Interviewer: Which surface does this 66-residue minibinder cover on its target, an HTH marR-type domain-containing protein from Actinomycetota?

The target sequence is: MGRLARKTASPDLGILGARLLFGLQGELFRRGAELGFNDLRPQHGAVLAYLDENGLRQTEITRLAGRNKQTIGAILDELERLGYLTRVPDPTDRRARLVMPTARGTAWMEVSDAIIADIERRHARMVGEEDYAAFLNTLKIITGSV

The starting binder is: METREELYYDYYDKAENAGWEVKDSSEEAIKKEGLSEEQAKELRDIADVIIAEIFEKAFDEFEKQQ

Designer: It covers the target's N-terminal helical region, including Ile15, Arg19 and Phe22, and reaches across Pro42 and Gln43 to a loop carrying Gly66, Arg67 and Asn68. The binder's first helix runs from that loop to Phe22, and its second lies along the N-terminal region. All structures and outcomes here are computer predictions based on how a model judges the interface, and none is measured.

Interviewer: We compare each mutant with the best design so far, called the reference. How does the starting binder respond to D10Y, G19W, W20H and I46Q?

Designer: Predicted binding is much weaker. In the reference, binder Trp20 rests against target Phe22, Gln25, Gly26, Pro42 and Gln43, and binder Asp10 hydrogen bonds to target Asn68. The binder's Gly19 and Ile46 only graze the target. The mutant has no reliable placement, so its contacts are unknown. Histidine may be too small and polar to replace tryptophan, but any of the substitutions could contribute.

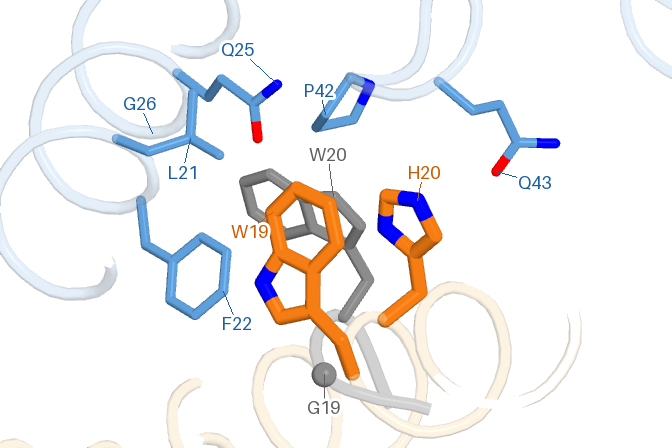
W20H and G19W near target Phe22, Gln25 and Pro42, with old side chains in gray, new ones in orange and target residues in blue. Only one of the repeated predictions is pictured each time, with dashes for its possible hydrogen bonds; some don't hold up in repeat predictions, and the text doesn't count them.

Interviewer: What about W20V alone?

Designer: It is strongly disfavored by the calculation, and no dependable binding arrangement emerges. This isolates binder Trp20. Valine is hydrophobic too, but its short, branched side chain probably cannot span the surface from target Phe22 to Gln43 as the broad indole ring does.

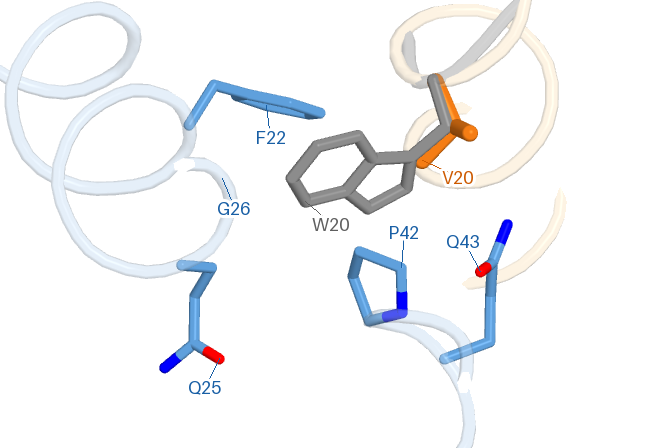
W20V laid onto the reference pose, beside target Phe22, Pro42 and Gln43.

Interviewer: And D10I, W20L, V49W and A52M?

Designer: That mutant is a far poorer predicted binder, with no clear position on the target. Besides removing Asp10 and Trp20, it enlarges binder Val49, which sits against target Leu4, Lys7, Thr8 and Ile15, and Ala52, which also meets Ile15. Crowding is plausible, though losing tryptophan could be enough.

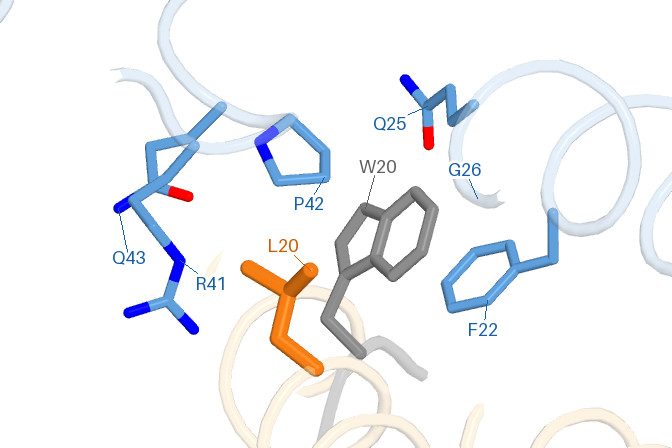
W20L with target Phe22, Gln25, Pro42 and Gln43.

Interviewer: What happens with A52I and F55V, both in the second helix?

Designer: The pair is expected to reduce affinity, though less severely. Binder Ala52 normally touches target Ile15, and binder Phe55 leans on target Phe22. The mutant's contacts are uncertain. Isoleucine might crowd a close fit, or valine might leave a gap where the aromatic ring sits.

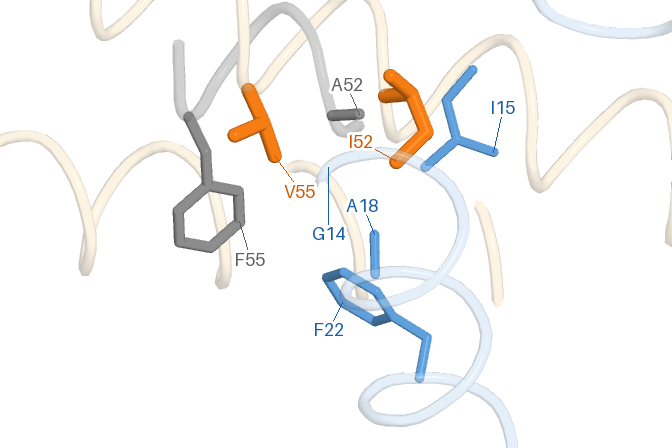
A52I and F55V with target Ile15, Ala18 and Phe22.

Interviewer: How do Y9R, W20N, K23W and A52N fare?

Designer: They are expected to hurt badly. In the reference, binder Tyr9 lies against target Gly66 and Arg67, while binder Lys23 has no lasting contact. The mutant cannot be placed reliably. Arginine could repel Arg67, and the asparagines put polar amides where Trp20 and Ala52 supply nonpolar packing.

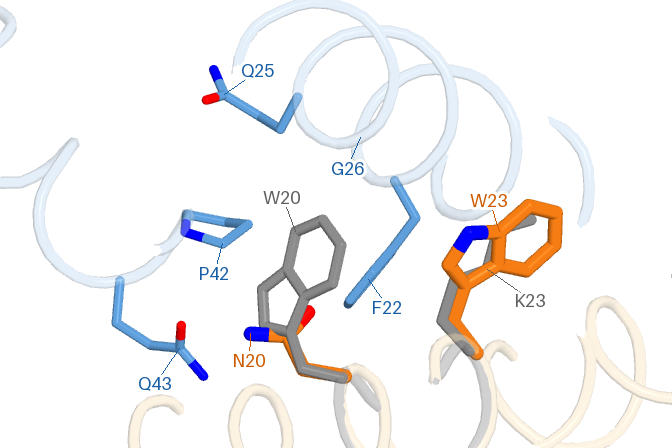
W20N and K23W overlaid on the reference pose, near target Phe22, Gln25 and Gly26.

Interviewer: What of Y9H with W20I?

Designer: Predicted binding is again far weaker, and the bound arrangement is unresolved. Histidine may alter the packing on the target loop, but the simplest inference is that isoleucine, like valine, cannot cover the patch under binder Trp20.

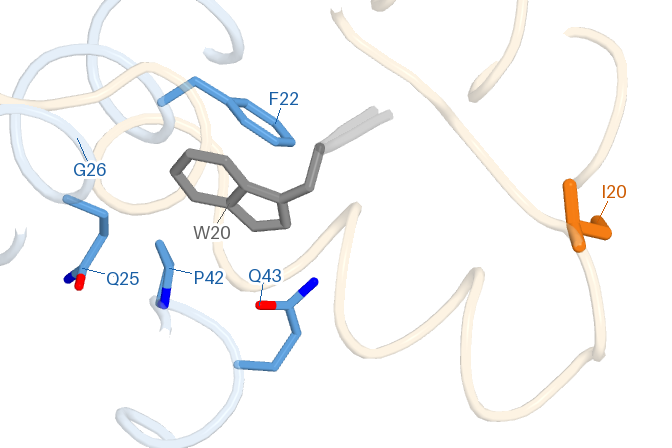
W20I superimposed on the reference pose, with target Phe22, Pro42 and Gln43.

Interviewer: And Y12W, G34K, Q39E and E56D?

Designer: Expected affinity is about the same, so the reference stays. Tryptophan at binder position 12 rests on target Arg67 as tyrosine does, suggesting that either ring serves. Binder positions 34 and 39 make no steady contact before or after. Asp56 loses a glancing touch with target Arg3, while binder Asp10 gains some packing on Asn68.

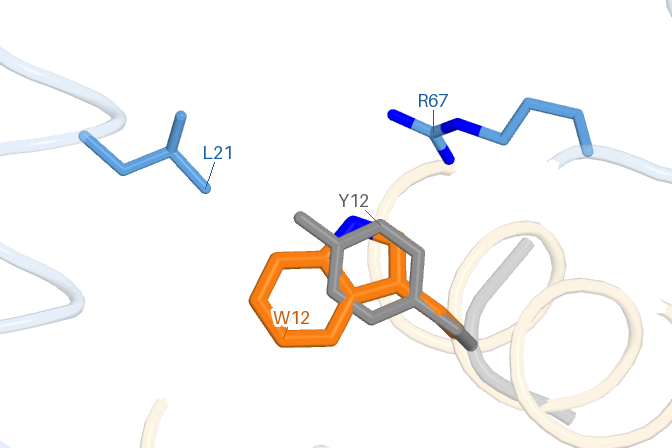
Y12W beside target Leu21 and Arg67.

Interviewer: What does E16Y do?

Designer: It is strongly favored by the calculation, and this mutant becomes the reference. Binder Glu16 forms a salt bridge with target Arg67. Tyrosine gives that up but nestles against target Phe22, Gln25, Gln43 and Arg67, with hydrogen bonds to Gln25 and the backbone of Pro42. Binder Tyr9 also gains contact with target Asn68. A ring tipped with a hydroxyl seems to suit this mixed surface, supplying both packing and a polar partner.

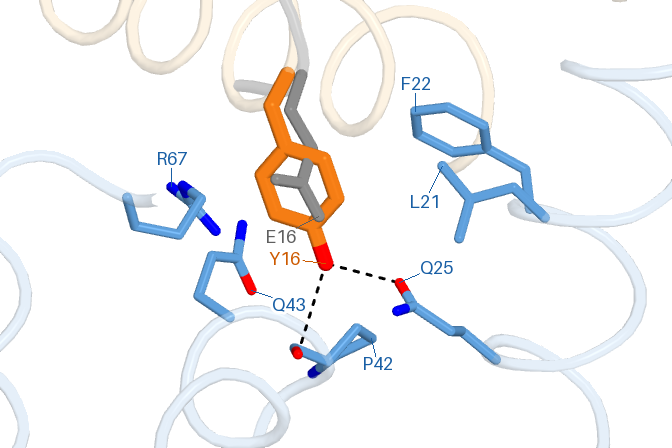
E16Y among target Phe22, Gln25, Pro42, Gln43 and Arg67.

Interviewer: With Tyr16 in place, what about Y12Q and G19V?

Designer: Together they are expected to reduce affinity sharply, and the model finds no convincing fit. Glutamine removes the binder ring that lies on target Arg67, while valine adds bulk where binder Gly19 just brushes target Phe22. Either lost packing or crowding could be responsible.

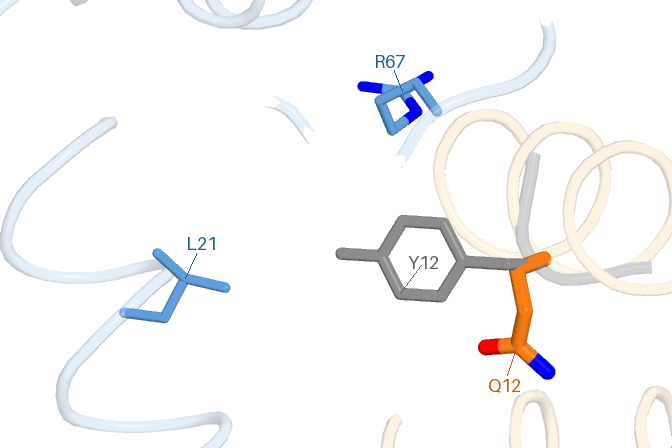
Y12Q beside target Leu21 and Arg67.

Interviewer: And K64S?

Designer: Predicted binding is essentially unchanged, and the substitution is not kept. Near the end of the binder's second helix, neither lysine nor serine makes steady contact with the target.

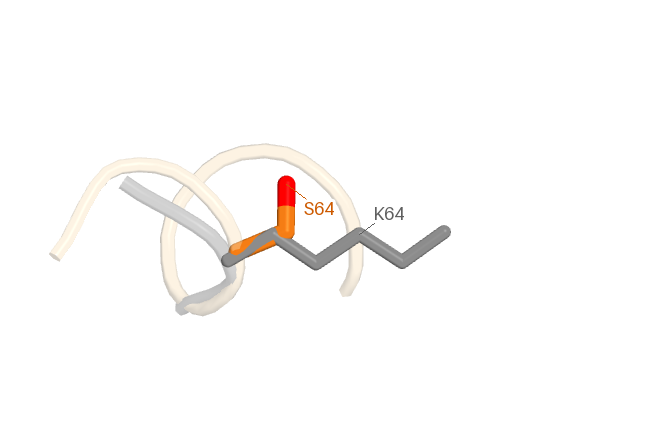
K64S, with no target residue close enough to be drawn.

Interviewer: How about E5K, K23Y, I50E and E53D?

Designer: This set is expected to enhance affinity, and all four pass into the new reference. Binder Lys23 only skims target Phe22, whereas Tyr23 settles against both Phe22 and Gly26. Binder Asp53 preserves the salt bridge to target Arg3, and positions 5 and 50 have no steady contact either way. Extra aromatic packing is the likeliest explanation, but no mutant isolates K23Y.

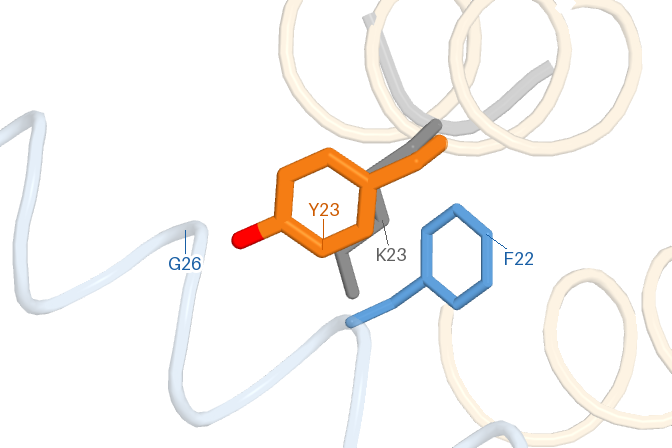
K23Y with target Phe22 and Gly26.

Interviewer: What comes of D13H and Y16L?

Designer: The result is a much poorer predicted binder with no trustworthy pose. In the reference, binder Asp13 makes a salt bridge to target Arg67 and a hydrogen bond to Thr71. Histidine lacks that negative charge, and leucine cannot reproduce the hydrogen bonds from binder Tyr16 to target Gln25 and Pro42. Both losses may matter.

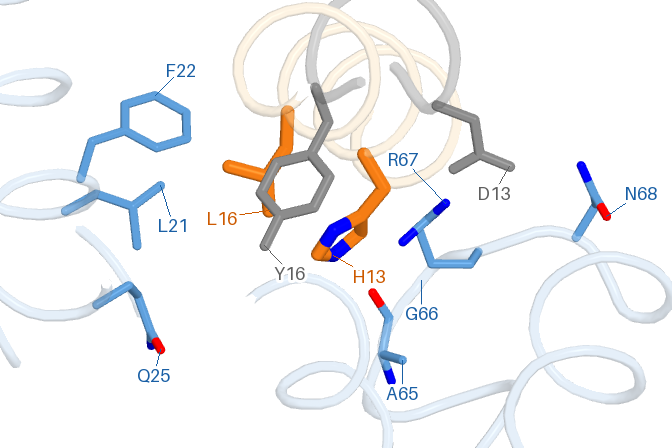
Y16L and D13H near target Phe22, Gln25 and Arg67.

Interviewer: And Y9E, N17S, W20H and E56Y?

Designer: The calculation heavily disfavors them and leaves the new contacts undefined. Binder Asn17 and Glu56 have only faint contacts, with target Gln43 and Arg3 respectively, while binder Tyr9 covers the target loop. Given W20V, losing Trp20 is the leading suspect, even with Tyr16 and Tyr23 present.

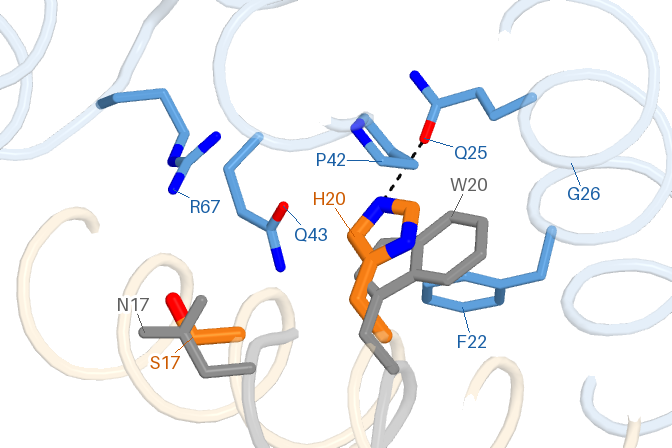
W20H and N17S near target Phe22, Pro42 and Gln43.

Interviewer: What do E2M and Y9N do?

Designer: They are expected to help, and both enter the reference. Binder Tyr9 lies against target Gly66, Arg67 and Asn68. Asn9 keeps the packing on Asn68 and adds hydrogen bonds to it and to the Gly66 backbone. Binder Glu6 also gains packing and a backbone hydrogen bond with Asn68. A compact amide plausibly suits the loop's exposed polar groups. Binder position 2 has no steady contact before or after, so Y9N is the likelier cause, although the two are not separated.

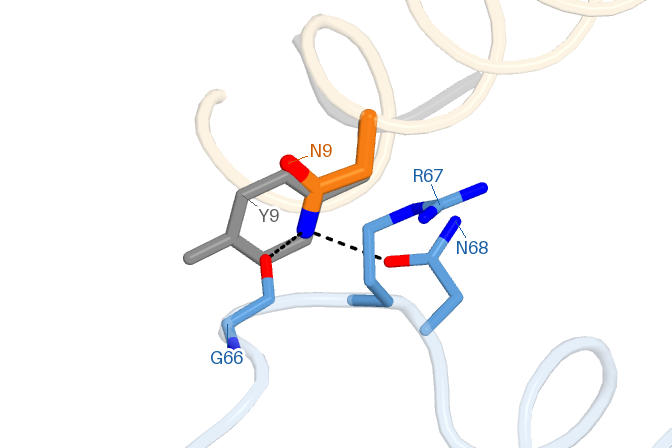
Y9N with target Gly66, Arg67 and Asn68.

Interviewer: What about Q39E by itself?

Designer: The calculation is about neutral, and the reference keeps Gln39. Neither side chain engages the target from this part of the second helix.

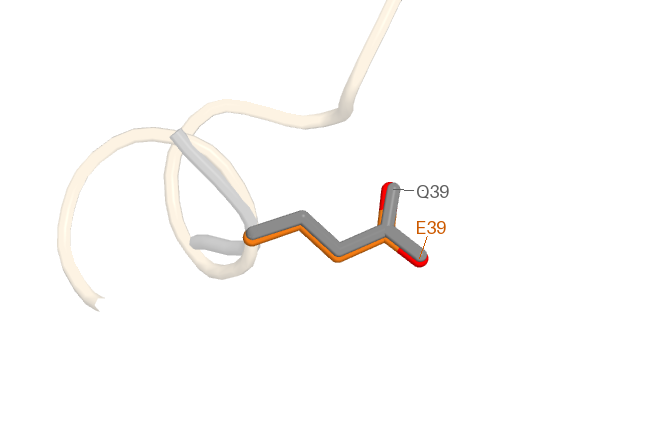
Q39E, with no target residue near enough to appear.

Interviewer: And E6D, N9S, D48E and E56K?

Designer: Predicted binding is far weaker, with no settled arrangement. Shortening binder Glu6 and Asn9 might disturb their contacts with target Asn68. Binder Asp48 packs against target Arg19 and forms a salt bridge with it, a fit that the longer glutamate might spoil. E56K puts a positive charge near target Arg3 and Lys7. Three of these substitutions look conservative, but similar chemistry does not guarantee similar geometry, and the cause stays open.

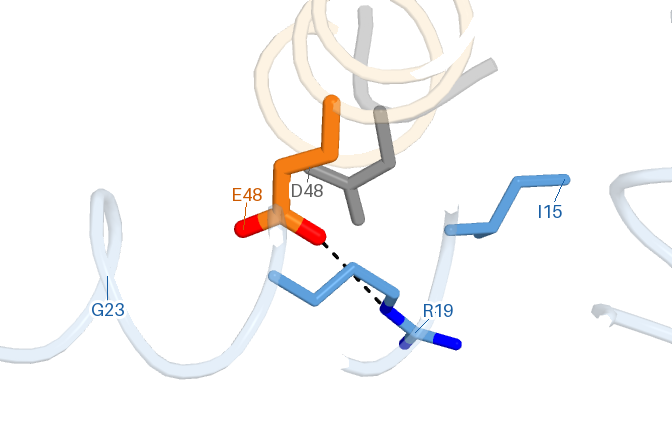
D48E near target Ile15 and Arg19.

Interviewer: How do D10L, N17T, W20M and Y23G turn out?

Designer: They are expected to hurt greatly, and the mutant's placement is unreliable. Leucine cannot make the hydrogen bond from binder Asp10 to target Asn68, while N17T alters only a marginal contact. The other two strip away rings that cover target Phe22 and Gly26. Flexible methionine probably replaces an indole poorly, and glycine may also loosen the helix.

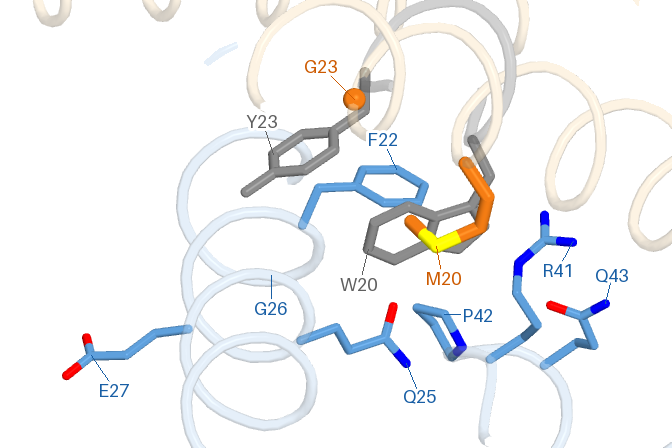
W20M and Y23G near target Phe22, Gly26 and Pro42.

Interviewer: Which design is best overall?

Designer: The one carrying E2M, E5K, Y9N, E16Y, K23Y, I50E and E53D. It is a far better predicted binder than the start, and its interface is modelled with confidence.

Its sequence is: MMTRKELYNDYYDKAYNAGWEVYDSSEEAIKKEGLSEEQAKELRDIADVEIADIFEKAFDEFEKQQ

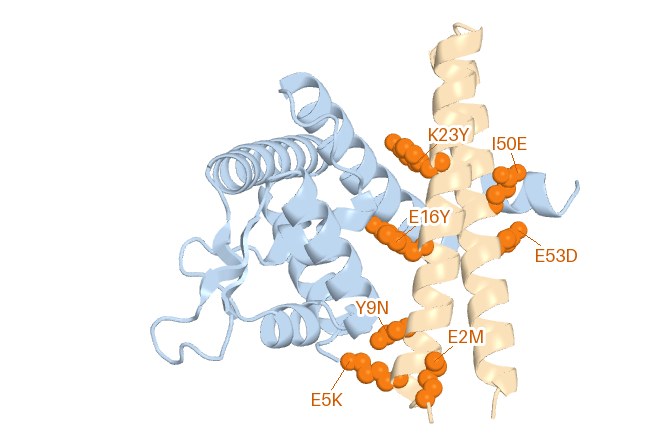
The whole final complex, with the target in pale blue, the binder in pale orange and side chains that differ from the start as orange spheres.

Interviewer: So what does this target want from a binder?

Designer: The predictions favor a row of aromatic side chains along the first helix, over the patch around target Phe22. Single substitutions support binder Trp20 for its breadth and Tyr16 for its ring and hydroxyl, while support for Tyr23 comes from a combined mutant. At the target loop, they favor hydrogen bonding from binder Asn9 and Asp10, with an aromatic ring at position 12 and the negative charge of Asp13 facing target Arg67.

On the second helix, the favored design keeps nonpolar Ile46, Val49, Ile51, Ala52 and Phe55 against the target's N-terminal region. Binder Asp45 and Asp48 pair with target Arg19, and Asp53 with Arg3 and Lys7, although none of these binder positions is varied alone. Changes at binder positions 39 and 64 make little predicted difference.

Above all, the predictions argue against replacing Trp20 with a smaller side chain. More tentatively, they discourage adding bulk at binder Gly19 or Ala52, removing the rings at positions 12, 16 and 55, and placing positive charge opposite the target's arginines.